# Side-chain substitutions in a minibinder against a MarR-family regulator

The surface covered by the binder ran from a helical face of the target, where hydrophobic and charged side chains mingled, across short strands to a pair of proline-containing loops. The target was a MarR-family DNA-binding transcriptional regulator from Actinomycetes, and the 68-residue minibinder met it with two helices.

Target sequence: MSSEREELVARLIDASRALSTETVMFHTAIAERQGLSAVETKAMDYLARFGPLTPKQLSERSGLAPASVTALIDRLERKGTVKRTPHPRDRRRLLVELNPEYARSIAPLWDHLIQQVRELCATYSDEQLALVADFTVEAARITHEAAARLTDR

Starting binder sequence: NKEIKAVEERFEFFASPFKRRIEELEKEIEENDDDNEELEEQLIAYKMSYKKFKKVFQKELKELEEQQ

Modelled complex:
Amino acid sequence: MSSEREELVARLIDASRALSTETVMFHTAIAERQGLSAVETKAMDYLARFGPLTPKQLSERSGLAPASVTALIDRLERKGTVKRTPHPRDRRRLLVELNPEYARSIAPLWDHLIQQVRELCATYSDEQLALVADFTVEAARITHEAAARLTDR
Amino acid sequence: NKEIKAVEERFEFFASPFKRRIEELEKEIEENDDDNEELEEQLIAYKMSYKKFKKVFQKELKELEEQQ
């Protein structure tokens, strides 16, 4: 009874680790097709997740020195993957954001995954999908907070 | 029509995180009675980014629909 529950929890943790690995592998495969390095891919993931960031914010989140972040942004801009745009509240500051034309150009690479995920979801009830979605959102929040504790005291 | 549907599915797939994140930021600002300046700056920047993203996909859809 409690042993069965602990087995289910272990399965969920193991499944979550497997999904995370495969997600990283898929993003890496896309990045390799686009000629992006590991560091460049990590920066793109931050921008996708958190939206537009100042170079300072990108430096803080990535752990890279400011000069390294400037060089990184320059490379990404030359490759057309990001743009520098004026900050909405202070035009003297710049934001780095994903280039929407780049996003549109690579979107077809996602077609098969999108189709397969939609087919998978069609096999579940609305209640089951809501439960999975709610769990996944909370698991992501827990993981984010756990990572923050490692970088804070 | 098959091409149009594919672009629609891509747009919805990539747009839903923007919509969800915007809604989350708006709720957080509404529920917080303290200084929300940083959250409001994030919201503005995110909305501007989403608008650009939406415009690029909508242009592609219009071009495909005109070919129909």

All structures and binding changes reported here were computational predictions, not observations. Each variant was made from, and compared with, the best design so far, termed the incumbent. Substitutions always refer to the binder.

## 1. Arg10 to Tyr

Arg10 to Tyr was predicted to disfavor complex formation. From the binder's first helix, arginine had rested on target Ala107 and Pro108 and formed a salt bridge with Asp111. Tyrosine kept these neighbors and reached target Arg104, but offered Asp111 a hydrogen bond in place of a positive charge, probably a poor exchange. Binder Phe14 and Phe57 also lost contacts.

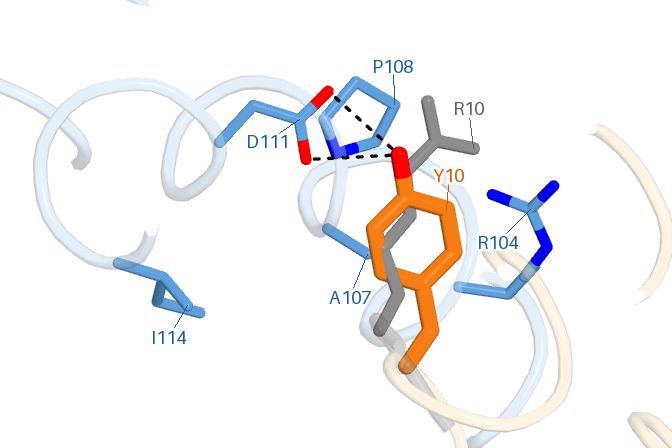
Arg10 to Tyr near target Ala107, Pro108 and Asp111, with the old side chain gray, the new one orange and target residues blue. These views use one predicted model apiece and draw its polar contacts as dashes; the text follows the consensus of the predictions, so the two can differ.

## 2. Arg10 to Glu, Phe13 to Ile, Lys52 to His, Phe53 to Arg

These four substitutions greatly weakened the predicted interaction, and the variant could not be placed reliably. Glu10 would have set a negative charge against target Asp111, while Phe13 had covered target Trp110 and Ile114. On the second helix, Lys52 had paired with target Glu97 and Phe53 had touched Ala103. Any of these disruptions could have contributed.

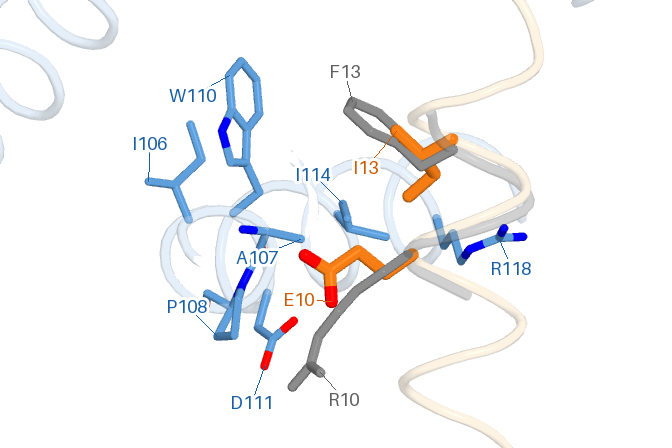
Arg10 to Glu and Phe13 to Ile, laid onto the earlier design's pose, near target Trp110, Asp111 and Ile114.

## 3. Ala45 to Tyr

The predicted verdict on Ala45 to Tyr was an impaired binder. Alanine, on the second helix, had touched only target Pro52. Tyrosine added Pro88, Leu95 and a hydrogen bond to His87, so the contacts alone did not explain the decline. Its rigid, polar ring may have suited this largely nonpolar site poorly.

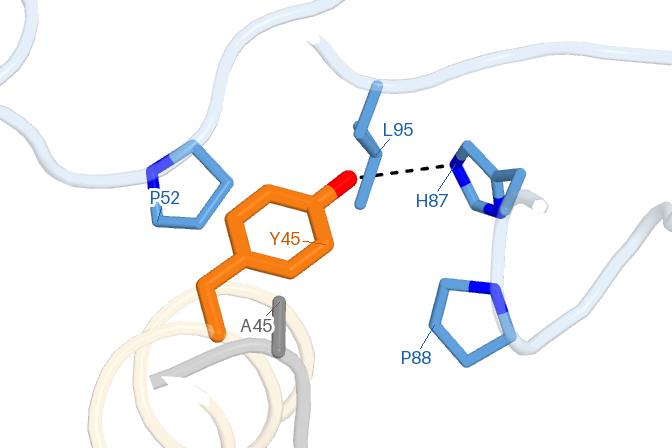
Ala45 to Tyr among target Pro52, His87, Pro88 and Leu95.

## 4. Phe13 to Gly, Glu41 to Ile, Tyr46 to Met, Phe57 to Leu

Predicted affinity fell with these substitutions. Gly13 gave up target Trp110 and Ile114, Leu57 gave up Arg104 and Ala107, and Met46 retained Gly51 but not Phe50. Ile41 lay against the target's His87 loop but could not keep the salt bridge to Arg93. Aromatic packing and a charge pair thus disappeared together, and their costs could not be separated.

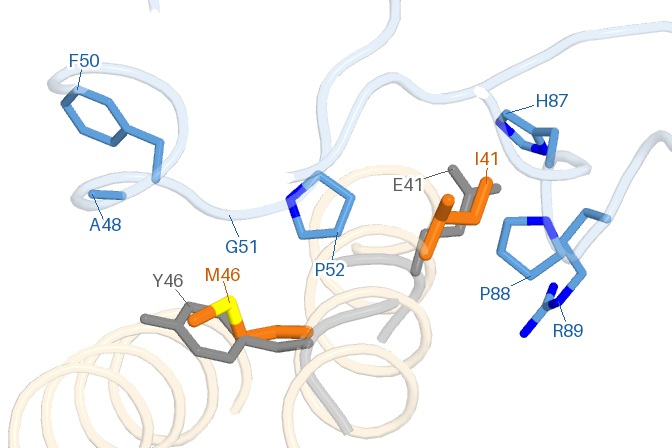
Glu41 to Ile and Tyr46 to Met near target Phe50, Gly51, His87 and Arg89.

## 5. Glu37 to Gln, Phe53 to Tyr, Phe57 to Met, Glu60 to Met

With these in place, the target was predicted to be engaged far worse than by the incumbent, and no dependable binding geometry emerged. Glu37 had only grazed target Arg89, and Phe53 had touched Ala103. Phe57 and Glu60 had both held target Arg104, so removing the ring and the countercharge together was a plausible cause.

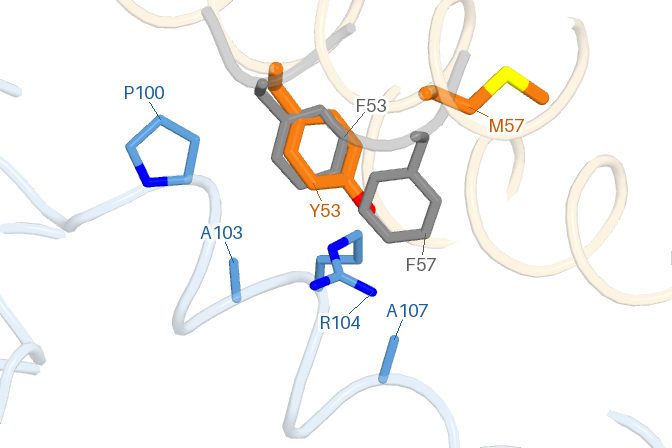
Phe53 to Tyr and Phe57 to Met near target Ala103, Arg104 and Ala107.

## 6. Arg10 to Tyr, Ala15 to Ser, Pro17 to Leu, Ala45 to Leu

The modelled grip of this variant loosened. Tyr10 again lacked the salt bridge to target Asp111, and positions 15 and 17 made no lasting contact before or after. Leu45 extended from target Pro52 to Pro88 and Leu95, while binder Ser49 lost its hydrogen bond to target Glu97. Tyr10 had been unfavorable alone and may have masked the other effects.

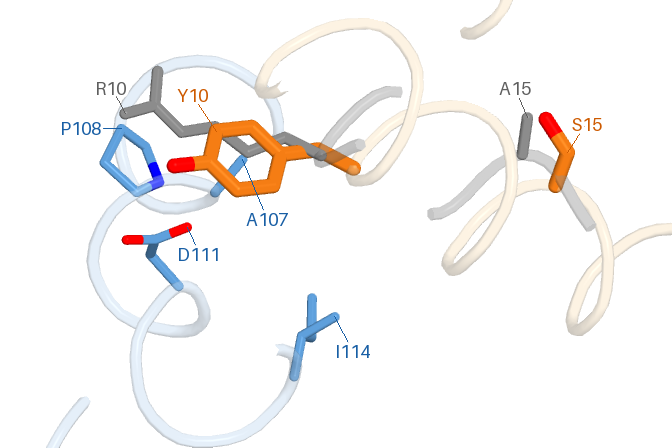
Arg10 to Tyr and Ala15 to Ser, with target Ala107, Pro108 and Asp111.

## 7. Glu9 to Asn, Arg10 to Lys, Glu37 to Ala, Val56 to Leu

This set was predicted to disfavor complex formation strongly. Asn9 added a hydrogen bond to target Arg118, Lys10 kept the Asp111 salt bridge but left Pro108, and Ala37 lost a marginal contact with Arg89. Leu56 retained valine's partners, target Pro100, Glu101 and Arg104, though binder Phe57 slipped off target Ala107. Such modest differences did not account for so large a decline.

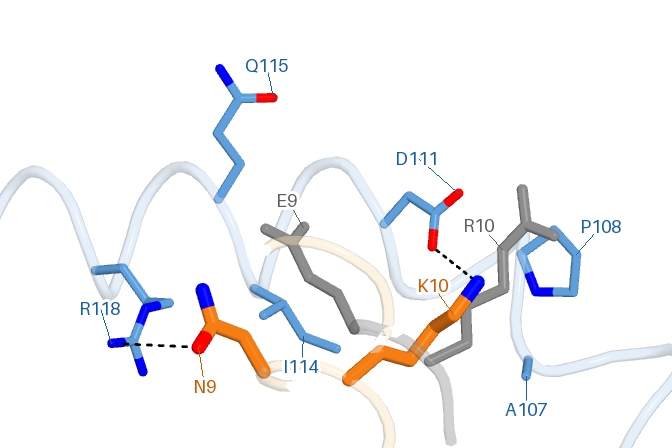
Arg10 to Lys and Glu9 to Asn near target Pro108, Asp111 and Arg118.

## 8. Glu12 to Phe, Glu37 to Lys, Ile44 to Phe, Lys52 to Arg

These substitutions left the predicted interaction essentially unchanged, and the incumbent stayed. Arg52 preserved the salt bridge to target Glu97, and Phe44 replaced isoleucine against Pro88. Positions 12 and 37 had scarcely reached the target. The main charge pairing and packing survived, which may explain the tolerance.

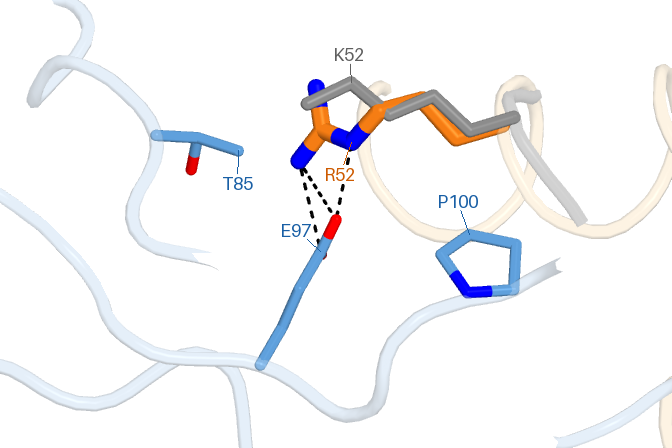
Lys52 to Arg near target Thr85, Glu97 and Pro100.

## 9. Ala45 to Leu

For Ala45 to Leu alone, the predicted verdict was an improved binder, and it became the incumbent. Leucine spanned target Pro52, Pro88 and Leu95, where alanine had reached only Pro52. It probably filled this hydrophobic site without tyrosine's bulk or hydroxyl. The gain came even though binder Ile44 left target Pro88 and Ser49 lost its hydrogen bond to Glu97.

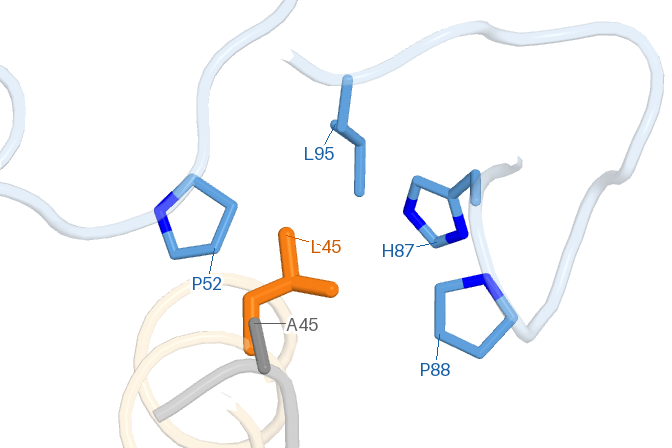
Ala45 to Leu among target Pro52, His87, Pro88 and Leu95.

## 10. Met48 to Ile

Predicted affinity held steady when Met48 became Ile, and the substitution was not retained. Both side chains lay against target Pro88, suggesting that either hydrophobic shape could serve at this point on the second helix.

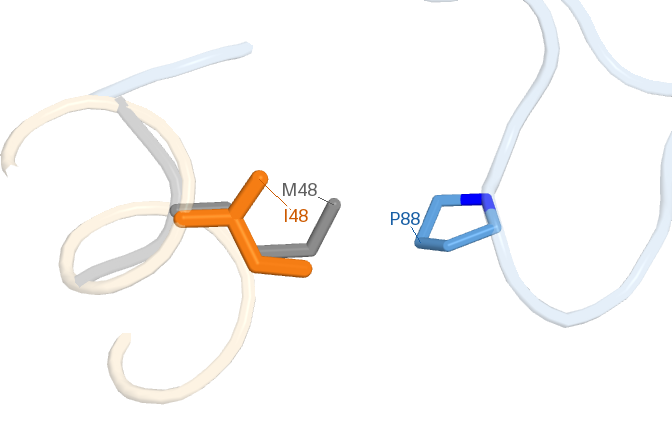
Met48 to Ile beside target Pro88.

## 11. Leu45 to Phe, Tyr46 to Phe, Met48 to Leu, Val56 to Ile

Carrying these substitutions, the binder was predicted to engage the target far worse than the incumbent did, and its placement became uncertain. Phe45 may have crowded the site between target Pro52 and Pro88, and Phe46 lacked the hydroxyl for a hydrogen bond to the Ala48 backbone. The side chains facing target Pro88 and Pro100 were also reshaped, so no single cause was established.

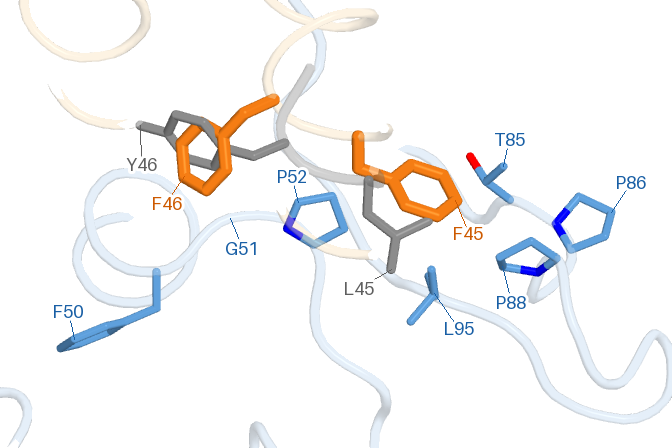
Leu45 to Phe and Tyr46 to Phe near target Phe50, Pro52, Pro88 and Leu95.

## 12. Glu9 to Gln, Phe18 to Tyr, Ile44 to Phe, Ser49 to Ala

The predicted grip of this variant tightened, and all four substitutions passed into the new incumbent. Phe44 covered target Pro88 and Arg89, where isoleucine had only brushed Arg89. Ala49 kept the contact with target Pro52, shedding a hydroxyl that no longer bonded to Glu97. Gln9 stayed against target Arg118 without the salt bridge, and position 18 remained out of steady contact. Better loop packing was a plausible explanation, although Phe44 had also appeared in a neutral variant and was never tested alone.

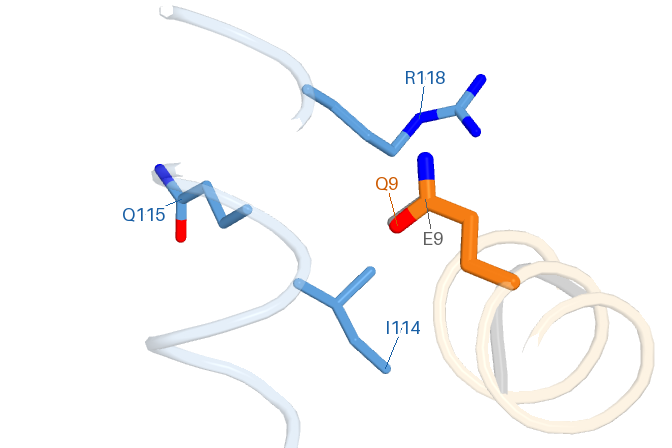
Glu9 to Gln near target Ile114, Gln115 and Arg118.

## 13. Gln9 to Glu, Phe44 to Glu, Leu45 to Trp, Lys52 to Phe

Complex formation was predicted to be strongly disfavored by this combination, which yielded no trustworthy pose. Glu9 merely restored an earlier residue. Glu44, however, replaced the ring over target Pro88 with a charge, Trp45 may have overfilled the leucine site, and Phe52 could not pair with target Glu97.

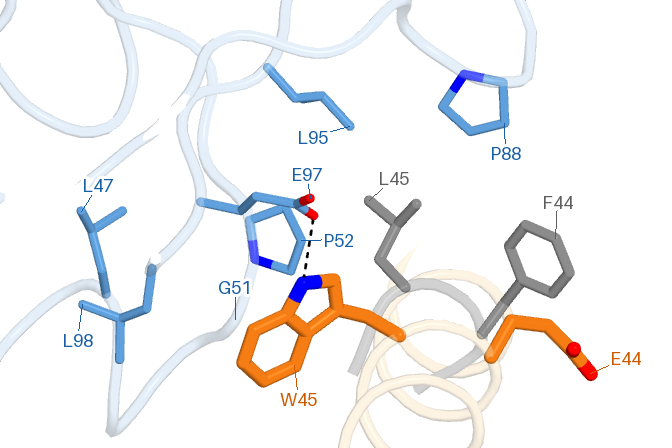
Leu45 to Trp and Phe44 to Glu near target Pro52, Pro88, Leu95 and Glu97.

## 14. Tyr46 to Phe, Lys52 to Tyr, Phe53 to Tyr, Phe57 to Trp

Together, these weakened the predicted interaction. Phe46 still lay on target Phe50 and Gly51 but lost the hydrogen bond to the Ala48 backbone. Tyr52 traded the Glu97 salt bridge for packing on target Lys83 and Pro100. Tyr53 settled on Pro100, and Trp57 kept Arg104 and Ala107. Aromatic packing apparently did not repay the lost polar interactions.

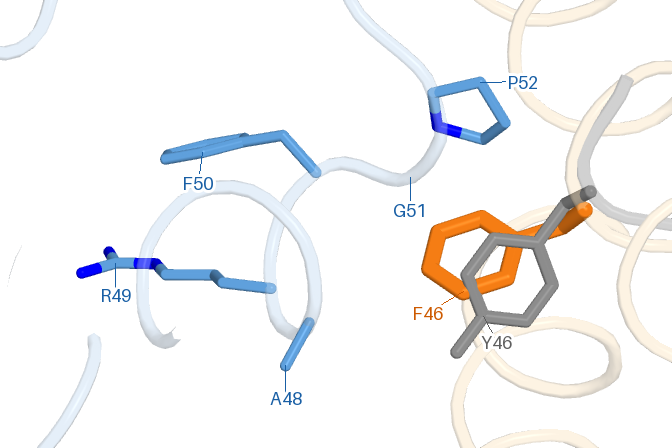
Tyr46 to Phe beside target Ala48, Arg49, Phe50 and Gly51.

## 15. Ala6 to Lys, Gln9 to Glu, Phe44 to Ile, Leu45 to Ala

This variant was predicted to be an impaired binder. Lys6 only skimmed target Asp111, and Glu9 regained its salt bridge to Arg118. Ile44 lost target Arg89, while Ala45 withdrew from His87, Pro88 and Leu95. Binder Gln42 and Tyr46 also lost hydrogen bonds to the target backbone. The decline was consistent with the value of Leu45 seen in isolation.

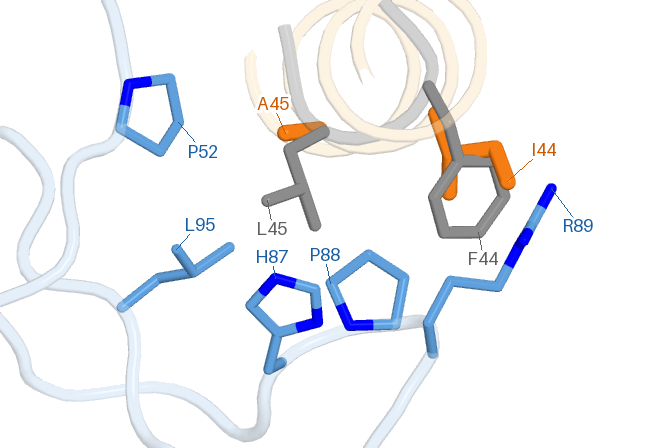
Leu45 to Ala and Phe44 to Ile near target Pro52, Pro88, Arg89 and Leu95.

## 16. Ser16 to Gly

Predicted affinity fell with Ser16 to Gly, although neither residue made stable contact with the target. Glycine may have loosened the first helix and shifted the binder. Binder Leu45 left target Pro88, and the hydrogen bonds to the target backbone around Ala48 to Phe50 were rearranged.

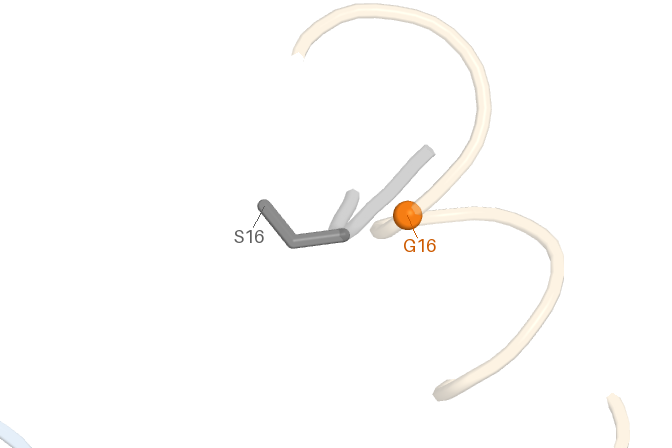
Ser16 to Gly, with no target residue close enough to be drawn.

## 17. Val7 to Ala, Glu23 to Ala, Tyr46 to Lys, Met48 to Ile

With these in place, the target was predicted to be engaged about as well as by the incumbent, which was kept. Positions 7 and 23 lay outside the interface, and Ile48 still met target Pro88. Lys46 gave up the ring packing but hydrogen-bonded to the backbone of target Ala48 and Gly51, suggesting that a donor could stand in for tyrosine.

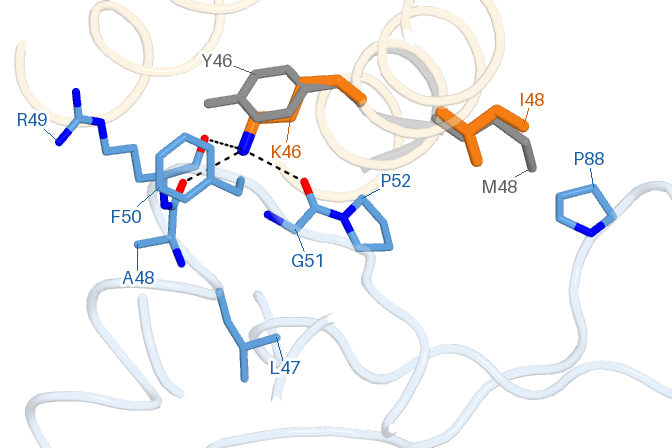
Tyr46 to Lys and Met48 to Ile near target Ala48, Gly51 and Pro88.

## What the target asked of a binder

Variant 12 was the best design overall, with a confidently modelled interface and better predicted binding than the start. It carried Gln9, Tyr18, Phe44, Leu45 and Ala49.

Final binder sequence: NKEIKAVEQRFEFFASPYKRRIEELEKEIEENDDDNEELEEQLFLYKMAYKKFKKVFQKELKELEEQQ

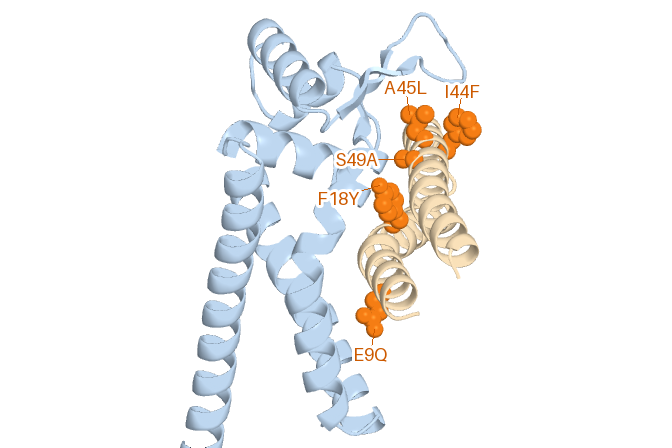
The final complex, with the target pale blue, the binder pale orange and side chains that differ from the start as orange spheres.

The predictions favored leucine at binder position 45, among target Pro52, His87, Pro88 and Leu95, the only substitution beneficial in isolation. Around it they favored Phe44 and methionine or isoleucine at 48 over target Pro88, a small residue at 49 against Pro52, and a donor to the target backbone at 46.

Along the target's helices, the best design kept Phe13, Phe14 and Phe57 against Trp110, Ile114, Ala107 and Arg104, with Val56 on Pro100 and Gln9 on Arg118. Complementary charges completed the interface: binder Arg10 with target Asp111, lysine or arginine at 52 with Glu97, Glu41 with Arg93, and Glu60 with Arg104. Apart from Arg10, the support for these positions came from modelled contacts and combined substitutions.

The predictions argued against aromatic residues at 45, glycine at 16, stripping away the interface phenylalanines, and exchanging the charges at 10 or 52 for additional packing.